Researcher: The target is a DUF4377 domain-containing protein from Dokdonia: MKYKLFFFLISILAISCTADDDTEVQIRLANISEFDYTNITIRNGISYEDLEAGEVSEYQTFESSYSYMFVQLVANQDTLFIQPIDFVGESLIRGGNYTYEIEANFENNDLGSLRAILVRD

The starting nanobody, numbered sequentially along the chain, is: QVQLQESGGGLVQPGGSLRLSCAASGSISDMEAIGWYRQPPGKQREWVATIFGNGVTKYADSVKGRFAISRDNAKNTVYLQMNDLKPEDTAVYYCNAFEDNKNSWGQGTQVTVSS

Predicted starting complex, target first:
């Protein structure tokens, strides 16, 4: 009896190894103030939709992030911003879902009008 | 990171004017914020004025109406026009550029307002 030779066609699966992802983040914004926010941009000019007081945005994806980010927005007819200058804790945050809670404050202070904290969801 | 060089400082009498320039080593058209800070003698550095990527300008209350920030993207240069100068405006003035979560600082230019 002759042995039947079975040729197995080995399909080469192209395995794409992306080392993506100890640092990939989903970030949404939360307006925790009593004011509506318009013209919202964060880091590198990334825009978010307008946020009424108390509203939370949809998530956006970023390759990496620090815990403190540049913000520019309009609240109460004034342009407010956060610019990280003395950047403490300069490690990239771990990957995951985050909410950037942003509070507008209208005490007579040109640089202190916004504050923000990044919270892991 | 861009390199920044300030110029145009000097000694001026109260009520006088100066124009500071900040020359960048590269394009400023994509900067999120470009601004001026100052360090008065014996004090911490304080914010003066910012021009944002969208062209909006913002000023500290102490300089509002007297100072004007502007930019020329073709020359990679930012200006601070300082009018009606007062002794309390005496400081080292620093240019700052911000992009991609990074600050670039110039070495500063001295402004002295004295009679």
């Amino acid at each position: 009896m002759k042995y039947k030779l079975f040729f197995f066609l080995i399909s080469i699966l192209a395995i794409s190894c992306t080392a993506d992802d100890d640092t990939e983040v989903q970030i949404r914004l939360a307006n925790i103030s009593e004011f509506d926010y318009t013209n919202i941009t964060i880091r590198n000019g990334i825009s978010y939709e307008d946020l009424e007081a108390g509203e939370v945005s949809e998530y956006q994806t970023f390759e990496s992030s620090y815990s403190y980010m540049f913000v520019q927005l309009v609240a109460n007819q004034d342009t407010l911003f956060i610019q990280p200058i003395d950047f403490v804790g300069e490690s990239l945050i771990r990957g995951g879902n985050y909410t950037y809670e942003i509070e507008a404050n209208f005490e007579n202070n040109d640089l202190g009008s916004l504050r923000a904290i990044l919270v892991r969801d | 990171q861009v390199q920044l060089q300030e110029s145009g400082g000097g000694l001026v009498q109260p009520g006088g004017s100066l124009r500071l320039s900040c020359a960048a080593s590269g394009s400023i058209s994509d900067m999120e914020a470009i601004g001026w800070y100052r360090q008065p003698p014996g004090k911490q550095r304080e914010w003066v004025a910012t021009i944002f990527g969208n062209g909006v300008t913002k000023y500290a209350d102490s300089v509002k109406g007297r100072f004007a920030i502007s930019r020329d993207n073709a020359k990679n240069t930012v200006y601070l026009q300082m009018n009606d100068l007062k002794p309390e405006d005496t400081a080292v003035y620093y240019c700052n550029a911000f992009e991609d979560n990074k600050n670039s600082w110039g070495q500063g230019t001295q402004v002295t307002v004295s009679s």

Modeller: All structures and binding effects here come from computation, not from measurement.

Researcher: What happens with V56N in the nanobody's CDR2 and F98V in its CDR3?

Modeller: The calculation strongly disfavors V56N/F98V and finds no reliable pose. At the start, Val56 rests on the target's Thr79, and Phe98 lies against its Phe70, Gln83 and Pro84. Either a more polar side chain at 56 or a smaller one at 98 could weaken that packing.

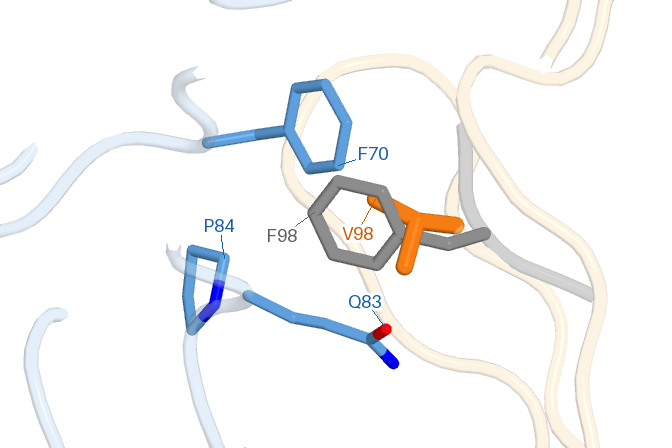
F98V beside the target's Phe70, Gln83 and Pro84, with the old side chain gray, the new one orange and target residues blue. Dashes in these pictures mark polar contacts in a single prediction; the text follows the consensus of the predictions, so the two can differ.

Researcher: And E99K/N101F, both in CDR3?

Modeller: That pair is favored and becomes the incumbent, the design to beat. Asn101 lay against only the target's Tyr66, whereas Phe101 also reaches Arg43, Met69 and Phe87, a largely nonpolar patch that plausibly suits a ring. Glu99 merely grazed the target's Asn44; Lys99 hydrogen-bonds to it, although the binder's Asp100 loses its backbone bond there. This step cannot divide the credit.

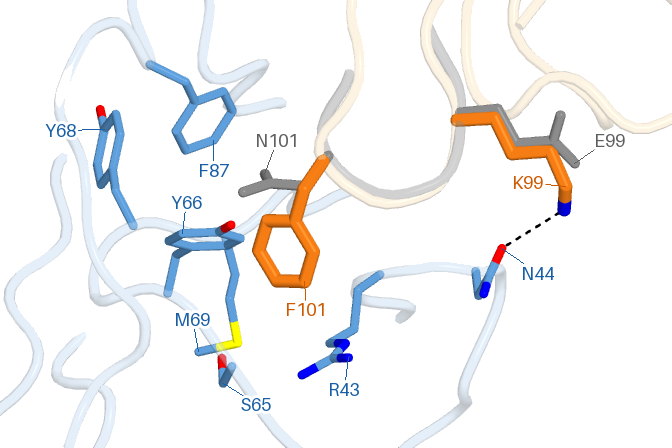
E99K/N101F with the target's Arg43, Asn44, Tyr66, Met69 and Phe87.

Researcher: What about N96G/N103E, in the same loop?

Modeller: It is heavily disfavored, with no dependable pose. Both asparagines hydrogen-bond to the target's Gln83 in the incumbent, and Asn103 also bonds to the Pro84 backbone and touches Ile85. Glycine has no side chain to offer, and glutamate lacks the amide donor, so that network probably fails.

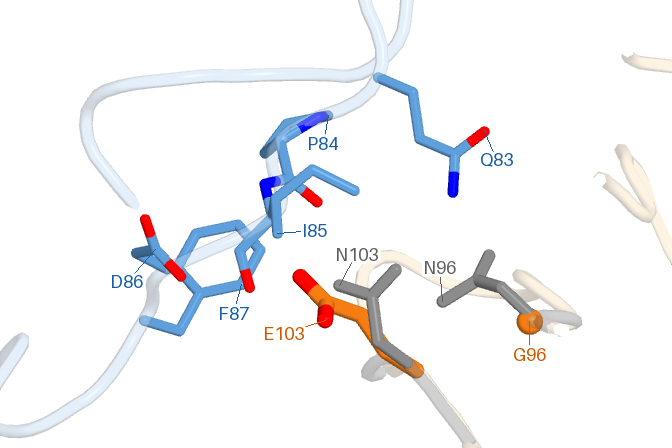
N96G/N103E, laid onto the earlier pose, near the target's Gln83, Pro84 and Ile85.

Researcher: How does N103F fare?

Modeller: The calculation again disfavors the change by a wide margin and cannot place the binder with confidence. A ring might pack against the target's Ile85, but it cannot replace Asn103's hydrogen bonds to Gln83 and Pro84. This position seems to need a compact polar group.

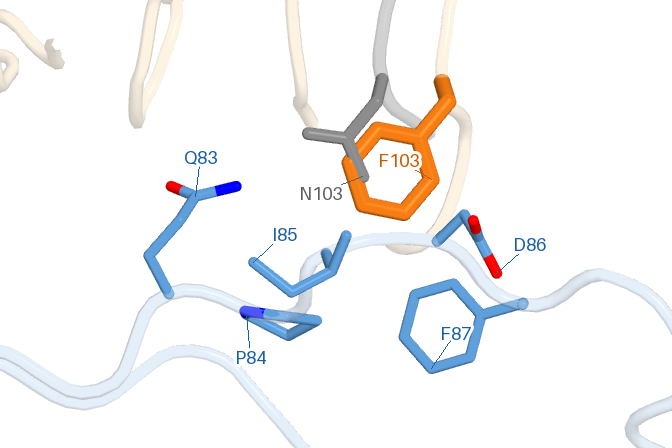
N103F near the target's Gln83, Pro84 and Ile85.

Researcher: What does D100G/F101N do?

Modeller: It is disfavored. Gly100 only brushes the target's Asn44, where Asp100 packed and hydrogen-bonded, and Asn101 retreats to Tyr66 alone. The binder's Glu32 and Lys99 also lose contacts, while its Arg45 gains a salt bridge to the target's Asp86. Losing the ring is a plausible cost, though glycine may also loosen the loop.

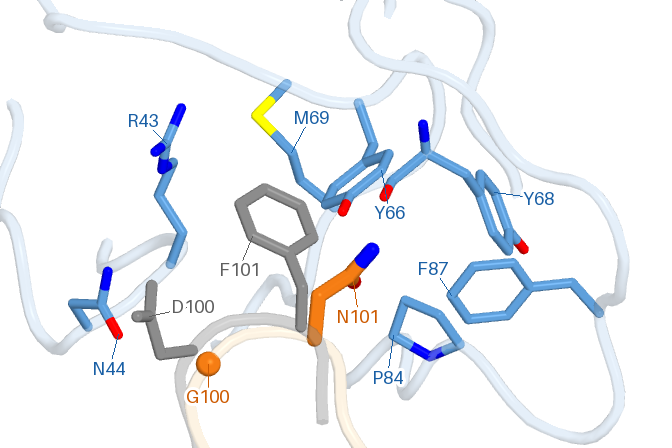
D100G/F101N with the target's Arg43, Asn44, Tyr66 and Met69.

Researcher: And E32L, in CDR1?

Modeller: The calculation disfavors it relative to the incumbent. Leu32 still packs against the target's Asn44 and Phe70, but gives up Glu32's contact with Arg43 and its hydrogen bond to the Asn44 backbone. The binder's Ala33 and Lys99 lose contacts too. I infer that nonpolar bulk is a poor substitute for that polar anchor.

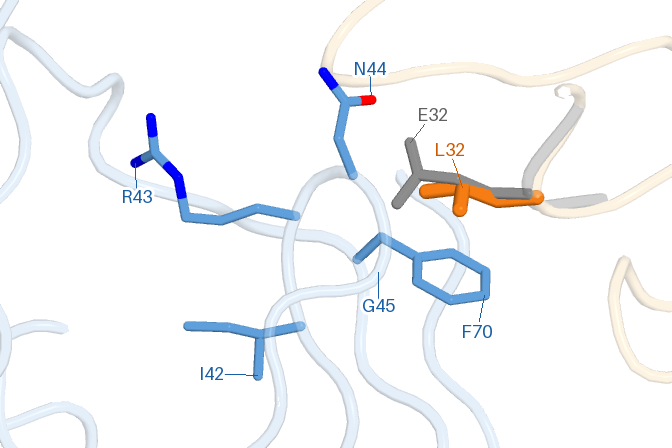
E32L beside the target's Arg43, Asn44 and Phe70.

Researcher: Suppose it is E32Q, together with F52Q in CDR2?

Modeller: E32Q/F52Q is strongly disfavored, and no convincing pose emerges. Gln32 could in principle keep the hydrogen bond, though it drops the charge. Gln52 puts an amide where Phe52 covered the target's Phe70, Gln72 and Phe81. I suspect that lost hydrophobic packing, but the changes are not separated.

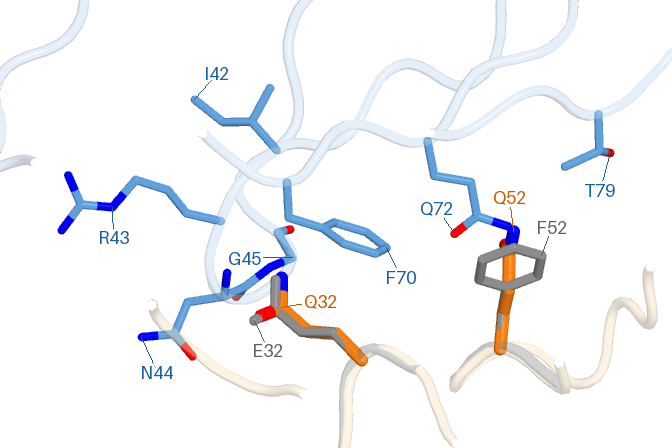
E32Q/F52Q, laid onto the earlier pose, near the target's Arg43, Asn44, Phe70 and Gln72.

Researcher: What about F52L?

Modeller: This change is favored, so the incumbent now carries F52L/E99K/N101F. Leu52 keeps the target's Gln72 and Phe81 but lets go of Phe70. The binder's Thr50 now meets Phe81 and its Trp47 meets Asp110, while Lys58 loses packing on Thr79 and Lys99 its bond to Asn44. A smaller hydrophobic residue may let the surrounding surface settle better.

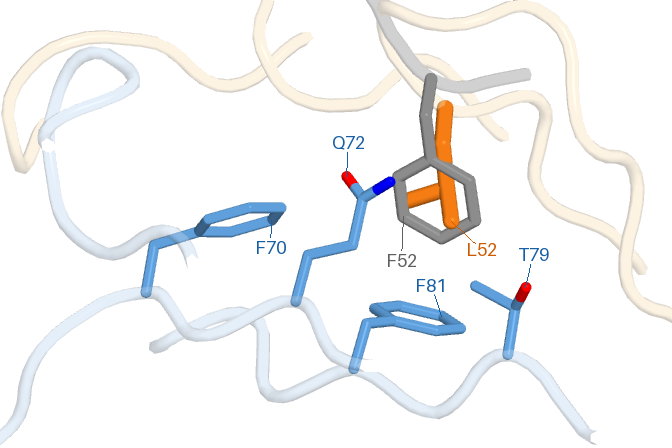
F52L with the target's Phe70, Gln72 and Phe81.

Researcher: Back in CDR3, how does D100S/F101L compare?

Modeller: It comes out disfavored. Ser100 still hydrogen-bonds to the target's Asn44 and adds a bond through its own backbone. Leu101, however, touches only Arg43, where Phe101 also covered Tyr66 and Met69. The binder's Ala33 and Trp47 lose packing as well. Leucine may lack the breadth for this patch, though serine could share the blame.

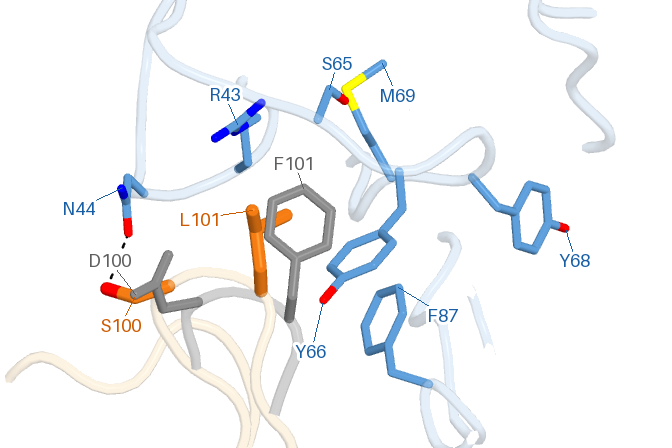
D100S/F101L near the target's Arg43, Asn44, Tyr66 and Met69.

Researcher: And L52F/F101N?

Modeller: The calculation disfavors this return to two starting residues. Phe52 regains the target's Phe70, while Asn101 keeps Tyr66 and trades Arg43 and Met69 for Phe87. The binder's Ala33 comes away from the target's Phe70, and its Trp47 from Asp110 and Leu111. The result fits the earlier preference for Leu52, so it says little about position 101 alone.

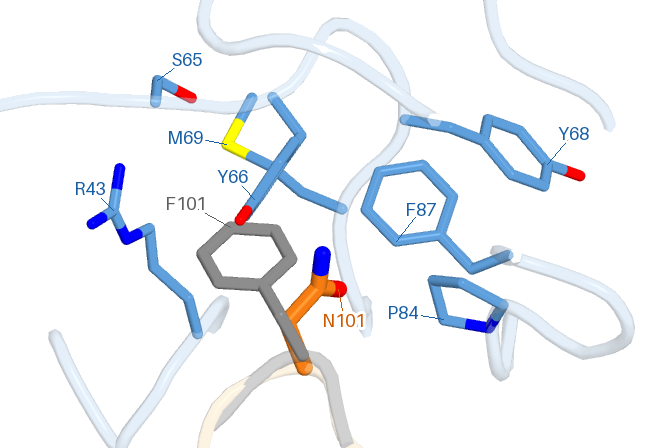
F101N with the target's Arg43, Tyr66, Met69 and Phe87.

Researcher: What does F98V do by itself?

Modeller: Alone, it is strongly disfavored. Val98 retains the target's Gln83 but reaches neither Phe70 nor Pro84. The binder's Asp100 swaps its hydrogen bond to Asn44 for a salt bridge with Arg43, which evidently does not compensate. Valine looks too short, and could account for the first step's result without V56N.

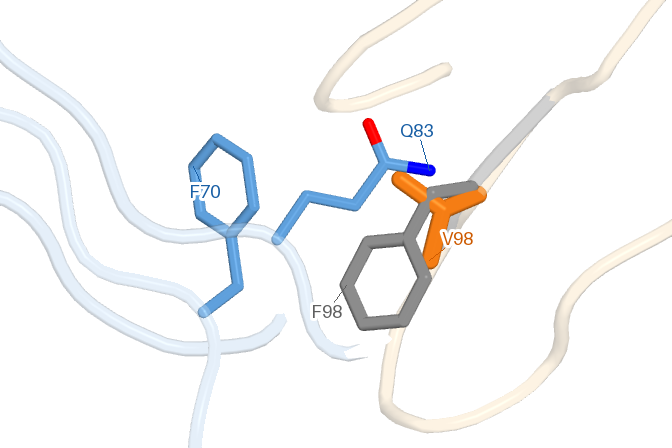
F98V, with the old binder laid onto the new pose, beside the target's Phe70 and Gln83.

Researcher: How about D100L?

Modeller: The calculation has no real preference, and the incumbent stays. Leu100 packs against the target's Asn44 without Asp100's hydrogen bond, and contacts shift around the target's Asp110 and Leu111. That bond appears dispensable, which points tentatively to position 101 in the earlier pairs that changed both residues.

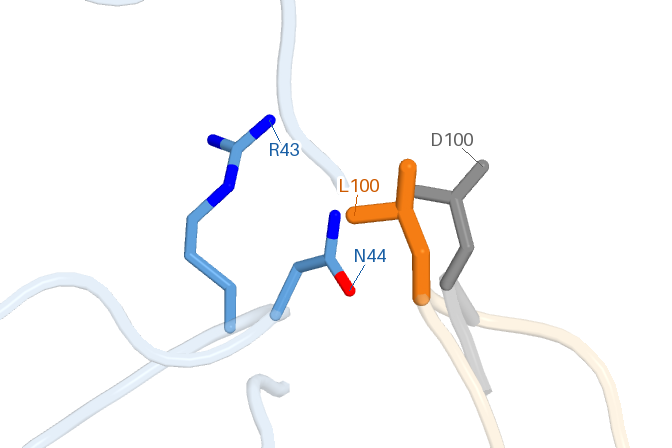
D100L near the target's Arg43 and Asn44.

Researcher: And F98Y?

Modeller: It is neither favored nor disfavored, so Phe98 is kept. Tyr98 touches the same target residues, Phe70, Gln83 and Pro84, with some rearrangement farther off around Asp110 and Leu111. The ring seems to do the work, and the hydroxyl brings no evident benefit.

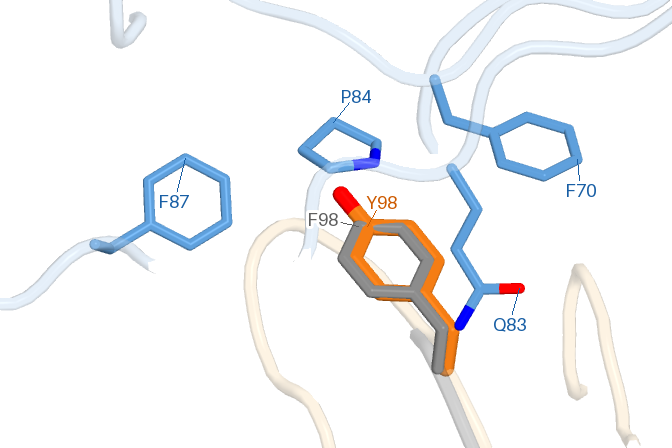
F98Y against the target's Phe70, Gln83 and Pro84.

Researcher: What happens with F98R?

Modeller: Arginine is sharply disfavored, leaving no trustworthy pose. It is long enough, but it brings a flexible, charged side chain to where the ring met the target's Phe70 and Pro84. Burying that charge is probably costly.

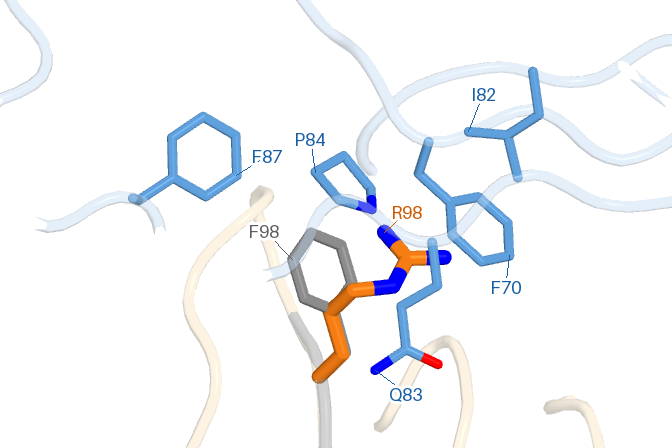
F98R, laid onto the earlier pose, near the target's Phe70, Gln83 and Pro84.

Researcher: And the combination E32W/F98Q?

Modeller: The calculation strongly disfavors it and settles on no pose. Bulky Trp32 cannot accept a hydrogen bond from the target's Asn44 backbone as glutamate can, and Gln98 removes the ring beside Phe70 and Pro84. Both positions have proved sensitive individually, so either change could be responsible.

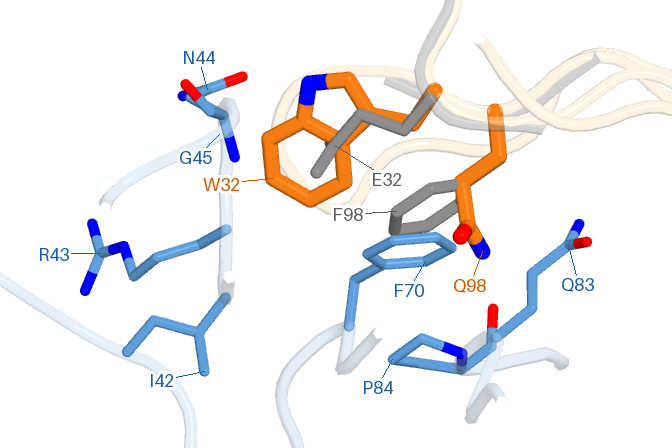
E32W/F98Q, laid onto the earlier pose, near the target's Asn44, Phe70, Gln83 and Pro84.

Researcher: In CDR2, what does L52D give?

Modeller: It is disfavored by a large margin, without a credible pose. Leu52 rests on Gln72 and Phe81, both in the target's strands. Aspartate is similar in shape but charged, and would probably have to shed water against an aromatic face that offers little in return.

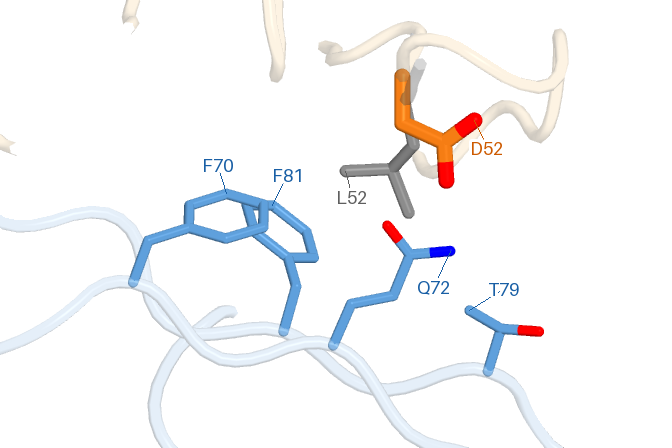
L52D, laid onto the earlier pose, near the target's Gln72 and Phe81.

Researcher: And L52N/N54Q, also in CDR2?

Modeller: This too is heavily disfavored, and the binder's placement becomes uncertain. Asn52 is neutral but still polar where leucine covered the target's Phe81. Gln54 lengthens Asn54, which hydrogen-bonds to the target's Gln72, and may spoil that geometry. Their effects cannot be told apart.

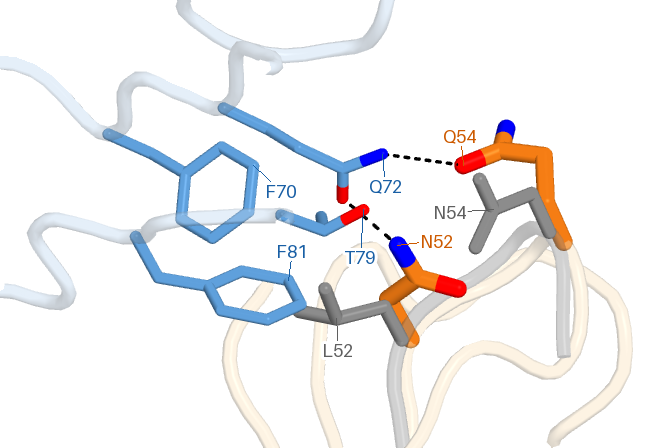
L52N/N54Q near the target's Gln72 and Phe81.

Researcher: How does F98I fare?

Modeller: The calculation disfavors it, though less severely than valine. Ile98 holds the target's Phe70 and Gln83 but misses Pro84. The binder's Asp100 gains a salt bridge to Arg43, while its Trp47 and Asp61 lose contacts with Asp110. A branched hydrophobic side chain seems to replace the ring only partly.

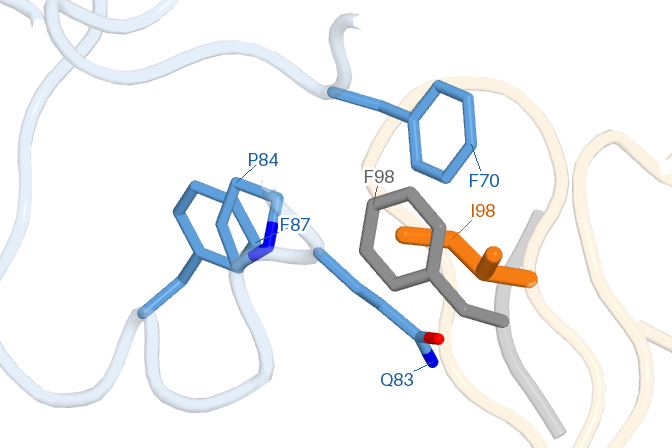
F98I beside the target's Phe70, Gln83 and Pro84.

Researcher: Which design comes out best overall?

Modeller: The one carrying F52L/E99K/N101F, which the calculation strongly favors over the start and gives a confident interface: QVQLQESGGGLVQPGGSLRLSCAASGSISDMEAIGWYRQPPGKQREWVATILGNGVTKYADSVKGRFAISRDNAKNTVYLQMNDLKPEDTAVYYCNAFKDFKNSWGQGTQVTVSS

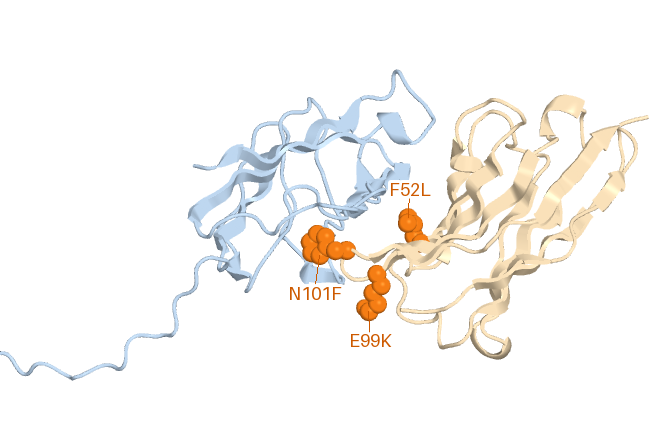
The whole final complex, with the target pale blue, the binder pale orange and side chains that differ from the start as orange spheres.

Researcher: What does this target want from a binder?

Modeller: The predictions favor hydrophobic packing supported by well-placed hydrogen bonds. Binder position 98 wants an aromatic ring, Phe or Tyr, spanning the target's Phe70, Gln83 and Pro84. Position 52 wants a hydrophobic residue against Gln72 and Phe81, with Leu preferred to Phe. Phe101 appears to suit the target's Arg43, Tyr66 and Met69, though it was never changed alone.

Among the binder's polar residues, the predictions favor keeping Glu32 at the target's Asn44 backbone and Asn103 at Gln83 and Pro84. Asn96 and Asn54 also make hydrogen bonds, and Lys58 a salt bridge to the target's Asp78, but their individual worth is untested. Position 100 tolerates leucine, and Lys99 has no demonstrated role of its own.

The calculation argues against smaller or charged side chains at 98, charged and probably other polar ones at 52, and replacing the hydrogen bonds at 32 or 103 with nonpolar bulk.